Researcher: The target is NifW, the nitrogenase-stabilizing/protective protein of Synechococcus sp.: MSWNHNRRWKDFQALVNAEDYFAFFELPYDPRVVNVNRLHILRKFAQYLAPLEHFQGSEEEWLEQARQALEKAYQTFLTSTPQQEKLFRVFQDYGCPDPVGGCAGCSSSGERGECSPGIPA

The starting design is a 65-residue minibinder: SLYSKISSKERVKFFKGRMEMLDRLRKIIIETMKELGEYDEEKYNEFMKAAERMVKRIMLKLANN

The two are predicted to dock like this:
């Protein structure tokens, strides 16, 4: 995970192809996935960039958030691979595990262990 | 100076503007390939790579105005 503190907006602005964004951010990627889905990945990237228009940090910090947004956009296309769907389907058919919940979700040593994020606000 | 800073809003706007141009070119490319009766994923991707280069040049020229 290489955060590169030498990243500049002018260098981001000059990027050309979808692959250049991955190289710029030093994000590993499958070239086949990017080539086939290039515009869809970039549209998802734009979607995740939108909240950054209110970002109040340095140029370098903005670019780190943008790096995370691109990684997130790329991961969206990996999580819907047929291989993952196939595994889930086989798992459901294979031997209906009895415990729908197994009732282990809220059992912690603390008594009111809520399953929520734990912030009362 | 008016040109001393790039805000977070302008960074997002720059990339969104790029995507809008790419979407327009994508539509044209797909319509043209349909008219020719030939959709070829490899050719489509090659055209989109060229579109990315064209849009980058346009966006940089517009940003310098």
């Amino acid at each position: 995970m290489s955060w590169n503190h030498n990243r500049r907006w002018k260098d981001f602005q000059a990027l050309v192809n979808a692959e250049d964004y991955f190289a710029f951010f030093e994000l590993p990627y499958d070239p086949r996935v990017v080539n086939v889905n290039r515009l869809h990945i970039l549209r998802k990237f734009a979607q995740y960039l939108a909240p950054l228009e209110h970002f109040q940090g340095s140029e370098e910090e903005w670019l780190e958030q943008a790096r995370q947004a691109l990684e997130k956009a790329y991961q969206t296309f990996l999580t819907s691979t047929p291989q993952q769907e196939k595994l889930f389907r086989v798992f459901q058919d294979y031997g209906c595990p009895d415990p729908v919940g197994g009732c282990a979700g809220c059992s912690s040593s603390g008594e009111r262990g809520e399953c929520s994020p734990g912030i009362p606000a | 100076s008016l040109y001393s800073k790039i805000s977070s809003k302008e960074r997002v706007k720059f990339f969104k503007g790029r995507m809008e141009m790419l979407d327009r070119l994508r539509k044209i490319i797909i319509e043209t390939m349909k008219e020719l009766g030939e959709y070829d994923e490899e050719k489509y991707n090659e055209f989109m790579k060229a579109a990315e280069r064209m849009v980058k040049r346009i966006m940089l020229k517009l940003a310098n105005n």

Where do they meet?

Modeller: All structures and outcomes here are predictions, and real binding may differ. The binder's first helix lays V12, F15, M19 and L22 against a hydrophobic stretch including target L39, L42, F45 and L49. Its second helix runs past target V16, N17 and R38.

Researcher: In the model, do Y3P and S8A tighten or loosen the complex?

Modeller: Neither, so the starting design remains the baseline. Binder position 3 has no steady contact either way. Alanine still touches target E53 but loses serine's packing and hydrogen bond with F55, which appear dispensable here.

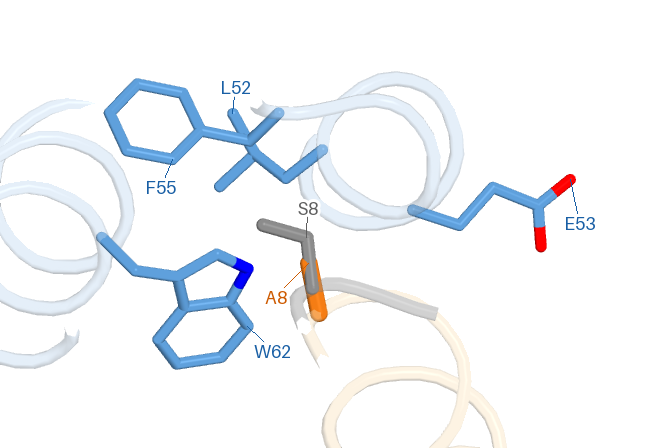
S8A near target E53 and F55, with the old side chain gray, the new one orange and target residues blue. These views use one predicted model apiece and draw its polar contacts as dashes; the discussion ignores those that don't recur across predictions.

Researcher: How would a mutant with R11H and E41L fare?

Modeller: Likely worse than the baseline. The shorter histidine keeps target W62 but trades W9 and E59 for F12 and Q13. Leucine settles against target N35, V36, Q83 and L87, where glutamate only grazed V36. Either change could be responsible.

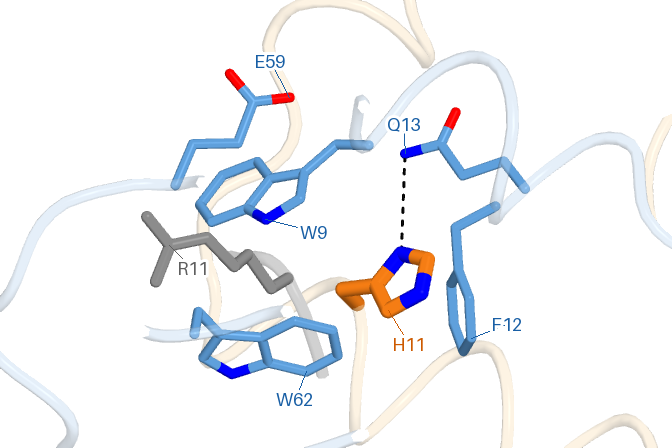
R11H among target W9, F12, Q13, E59 and W62.

Researcher: Would S8W help or hurt the interaction?

Modeller: It is predicted to hurt. Serine fits against target E53 and F55, whereas this mutant cannot be placed reliably, leaving the cause unclear.

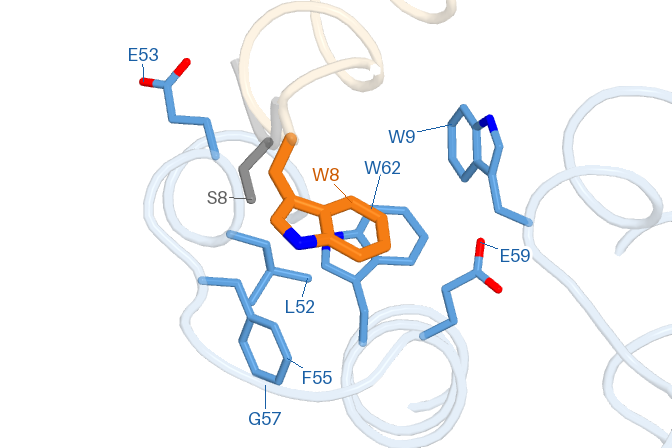
S8W near target E53, F55 and W62, with the old binder laid onto the new pose.

Researcher: Is the K9H and V12H mutant a stronger or weaker binder?

Modeller: Far weaker in the prediction, with an uncertain pose. In the baseline both residues touch target E53, and valine also nestles against target L49 and L52. A larger, polar histidine may suit those leucines poorly, though the changes are not separated.

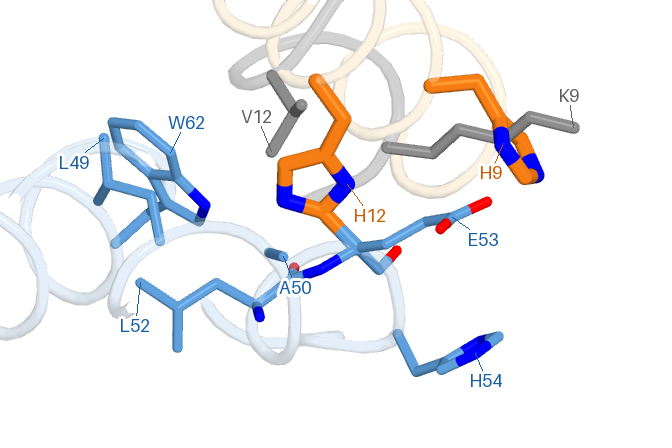
V12H and K9H beside target L49, L52 and E53.

Researcher: Do I6L and R11K tighten or loosen the modelled complex?

Modeller: They loosen it greatly, and no dependable pose emerges. Both original residues rest on target W9, and arginine also reaches E59 and W62. Lysine keeps the charge but lacks the flat guanidinium group, which may matter beside tryptophans.

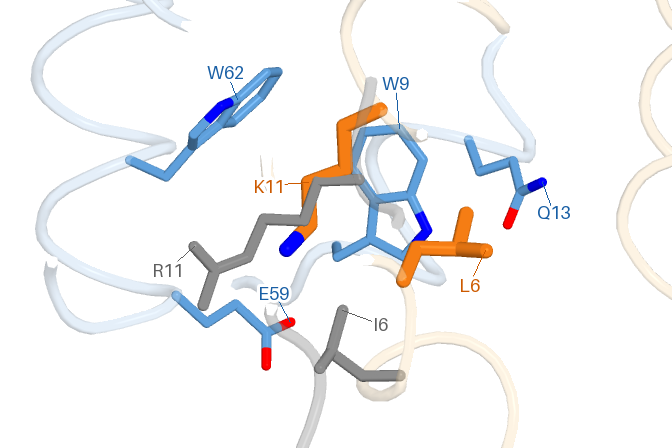
R11K and I6L near target W9, E59 and W62.

Researcher: Were the binder to carry N45S, how would it fare?

Modeller: Likely slightly worse. Asparagine only brushes target N35 and V36, while serine hydrogen-bonds to the N35 backbone. That local gain does not explain the decline.

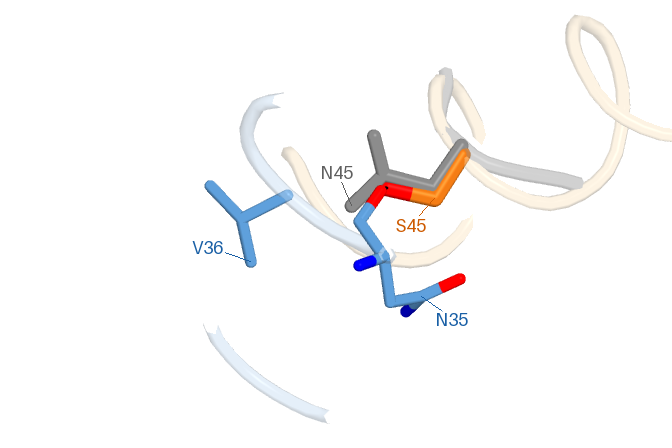
N45S beside target N35 and V36.

Researcher: Would K34E and E41V help or hurt?

Modeller: They are expected to help slightly, and this mutant becomes the baseline. Binder E34 meets target F91, where lysine had no steady partner, and binder Y39 joins it there. Valine gives up glutamate's faint contact with target V36. Engaging F91 may be the benefit, but neither change can be credited alone.

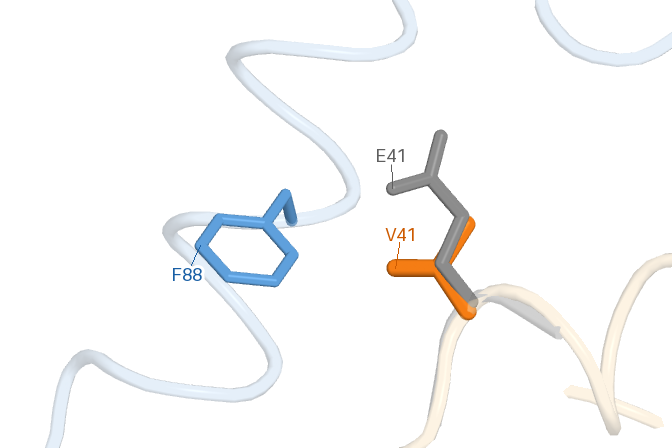
E41V with target F88, the old binder laid onto the new pose.

Researcher: Does R53V make a stronger or weaker binder?

Modeller: A weaker one, by prediction. Both side chains touch target V16, but binder K49 and E52 lose their hydrogen bonds to target N17, possibly loosening the second helix's hold.

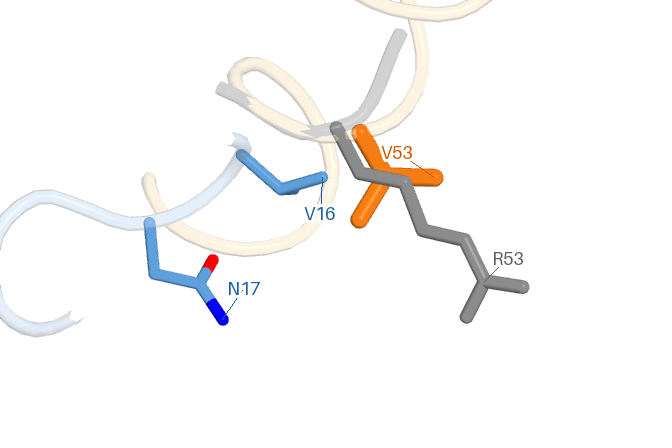
R53V beside target V16 and N17.

Researcher: Is the computed complex tighter or looser with M48Q and E52Y?

Modeller: Much looser, with no trustworthy pose. In the baseline, binder M48 skims target R38, while binder E52 forms a salt bridge with it and hydrogen-bonds to target N17 and A18. Neutral tyrosine cannot supply that bridge, which may be part of the cost.

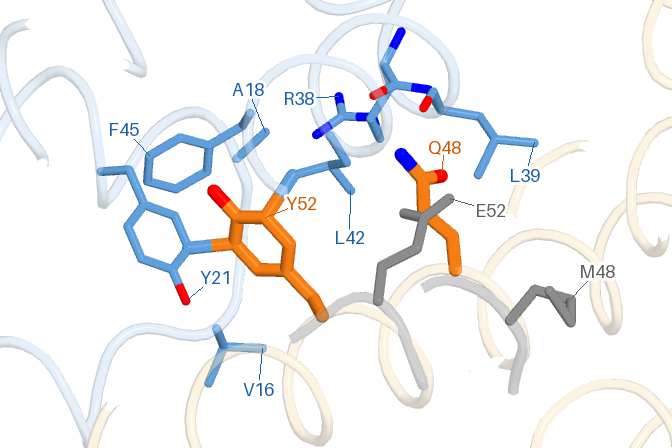
E52Y and M48Q near target A18, R38 and L39, with the old binder laid onto the new pose.

Researcher: How would E52L fare by itself?

Modeller: Likely worse than the baseline. Leucine lies against target R38 but forfeits the salt bridge and hydrogen bonds. This suggests the site rewards glutamate's polar chemistry over simple packing.

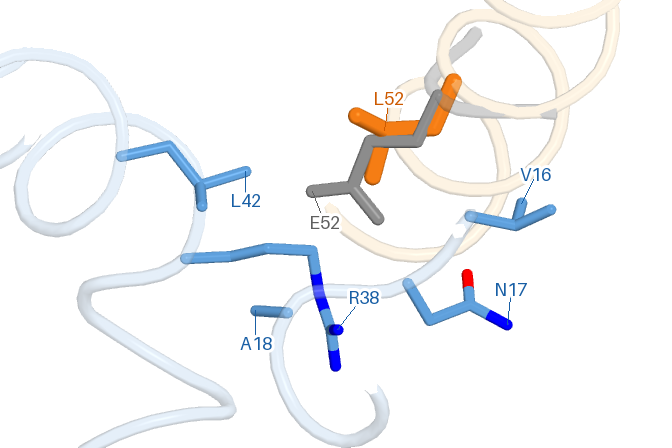
E52L near target N17, A18 and R38.

Researcher: Would K16I and Y39I help or hurt?

Modeller: Neither, really, in the model, so the baseline stays. Binder I16 grazes target A46, where lysine had no steady contact. At binder position 39, isoleucine keeps target F91 and exchanges Y94 for F88, perhaps an even trade of aromatic neighbours.

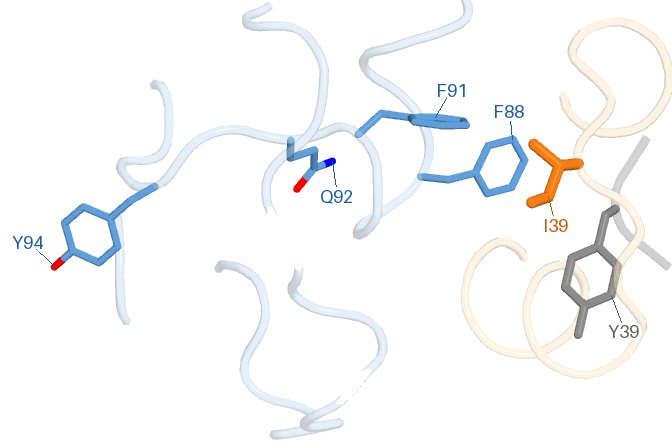
Y39I among target F88, F91 and Y94.

Researcher: Which describes the S8Y mutant, stronger or weaker?

Modeller: Neither; predicted binding is equivalent, and it is not kept. Tyrosine contacts target F55 and W62 and hydrogen-bonds to the backbone from G57 to E59. Binder I6 and R11 lose contacts, possibly cancelling the gain. Bulk alone therefore seems not to explain S8W.

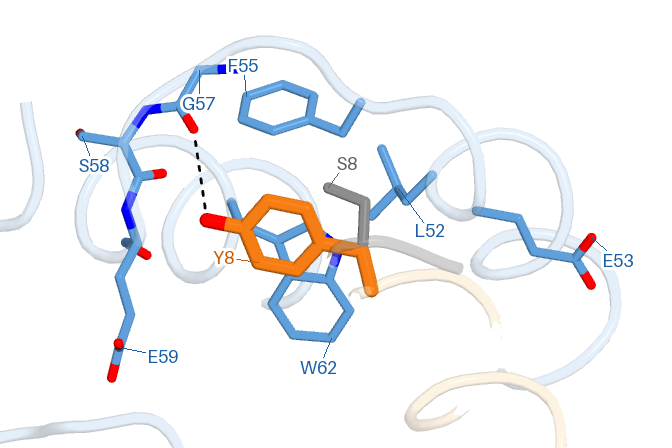
S8Y near target F55, G57, S58, E59 and W62.

Researcher: Do S8T and F14I tighten or loosen the complex?

Modeller: They loosen the modelled complex. Threonine keeps the hydrogen bond to target F55 and adds others to the L52 and E53 backbone. Isoleucine keeps phenylalanine's contact with target W9 but loses Q13. Binder I6 and R11 again shed contacts, and the blame cannot be divided.

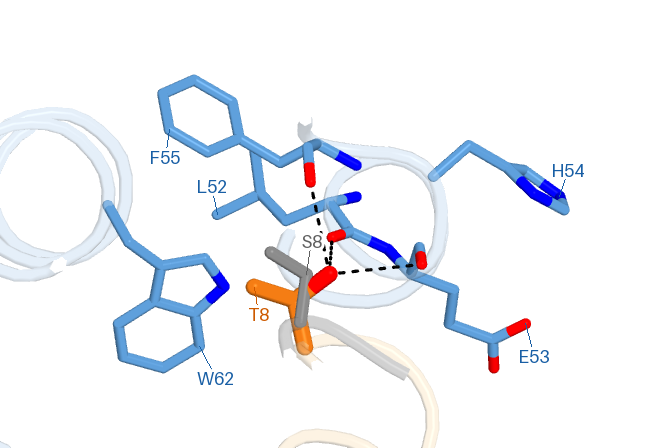
S8T near target L52, E53, F55 and W62.

Researcher: How would a binder carrying M19L and Y39M fare?

Modeller: Likely worse. Leucine retains target L39 and L42 and adds R43 and I119, while binder M39 keeps target Y94 but lets go of F91. That loss, or the lost hydrogen bonds to target N17, may outweigh the extra packing.

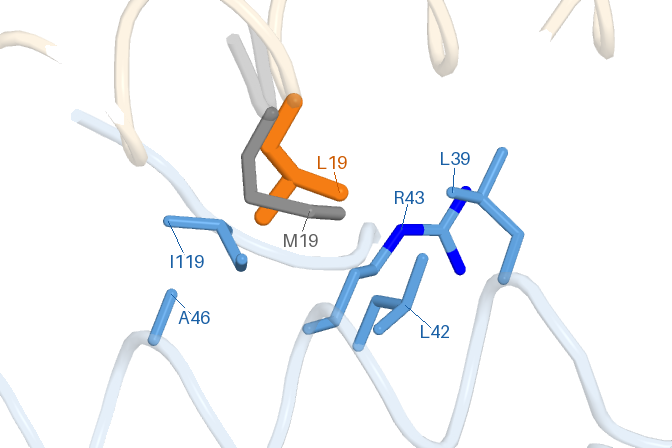
M19L among target L39, L42, R43 and I119.

Researcher: Would K9Y help or hurt?

Modeller: Hurt, according to the prediction. Tyrosine engages target E53, which lysine only brushes in this baseline. However, binder R11, V12 and M19 lose target E59, L52 and L39 respectively, so the helix may sit less well.

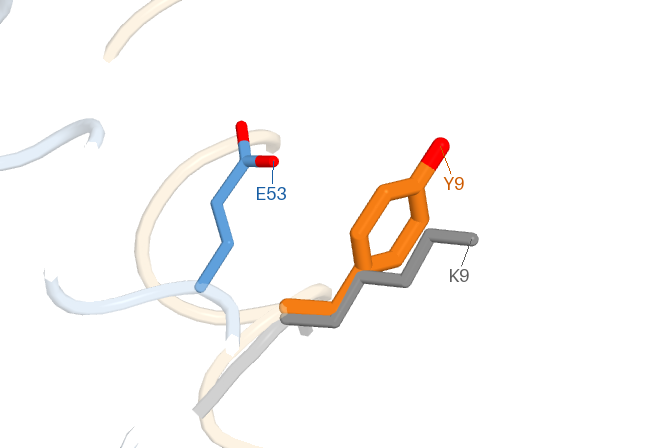
K9Y beside target E53.

Researcher: Is the R18Q mutant stronger or weaker?

Modeller: It is predicted to be far stronger and becomes the baseline. Glutamine keeps the hydrogen bond to target Y21 and drops arginine's bonds to the Q13 and L15 backbone. Farther along, binder I30, M33 and E34 gain contact with target F88. A shorter, neutral side chain may let the helix seat better.

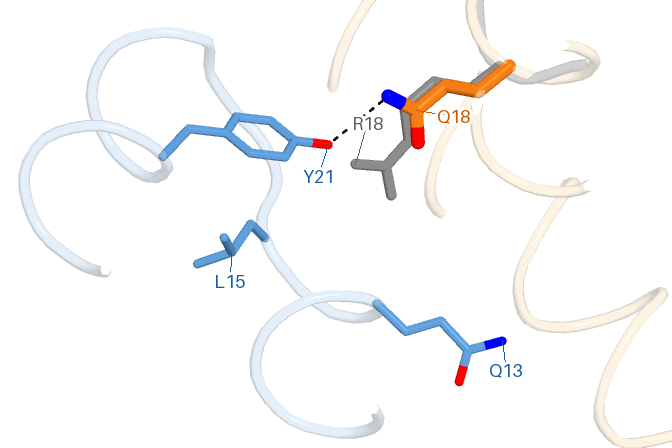
R18Q near target Q13, L15 and Y21.

Researcher: Does I6L alone tighten or loosen the complex?

Modeller: Neither in the model, so it is not kept. Both isomers rest on target W9. This points to R11K as the likelier problem in the earlier pair, although the baseline has since changed.

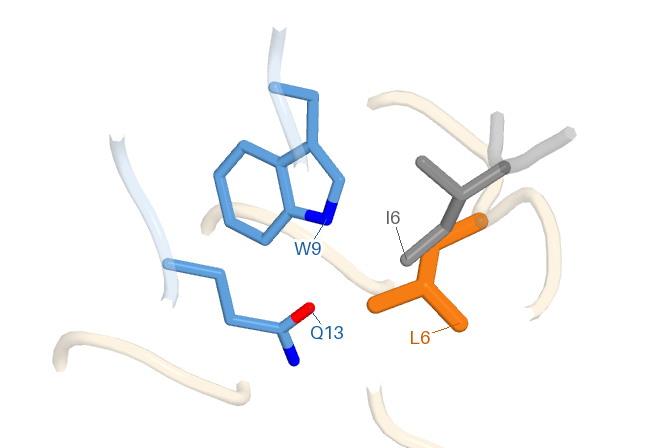
I6L beside target W9 and Q13.

Researcher: Would D23E and I30L help or hurt?

Modeller: They are predicted to help slightly, and both are kept. The longer glutamate preserves the salt bridge to target R43 and also touches L39. Leucine retains target F88 and adds L87. Either addition could contribute.

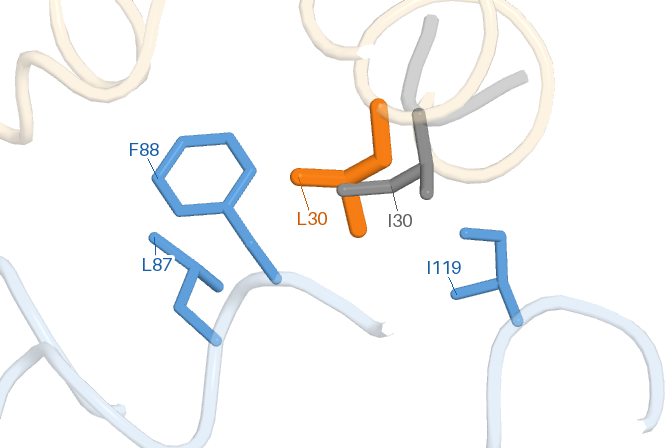
I30L near target L87 and F88.

Researcher: Which design is best overall?

Modeller: The one carrying R18Q, D23E, I30L, K34E and E41V, predicted to bind far better than the start, with a confidently modelled interface: SLYSKISSKERVKFFKGQMEMLERLRKIILETMEELGEYDVEKYNEFMKAAERMVKRIMLKLANN

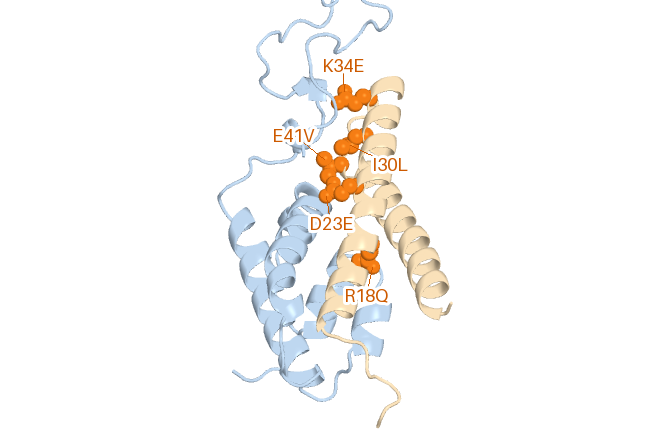
The final complex, with the target pale blue, the binder pale orange and side chains differing from the start as orange spheres.

Researcher: What does this target want from a binder?

Modeller: The predictions favor a hydrophobic first-helix face, with binder V12, F15, M19 and L22 along target L39 to L52. Around it, they favor binder R11 beside target W9 and W62, an acid at binder 23 for target R43, binder E52 for target R38 and N17, and binder R53 by target V16. The clearest single gain is glutamine at binder 18, facing target Y21. The best design also covers target L87 to F91 with binder L30, M33, E34, Y39 and V41.

On the binder, the predictions disfavor S8W, K9Y, E52L, R53V and, slightly, N45S. The largest losses come with paired changes that replace R11, V12 or E52, so those warrant the most caution. Added contacts alone are a poor guide, since several mutants gain them locally while losing others along the interface.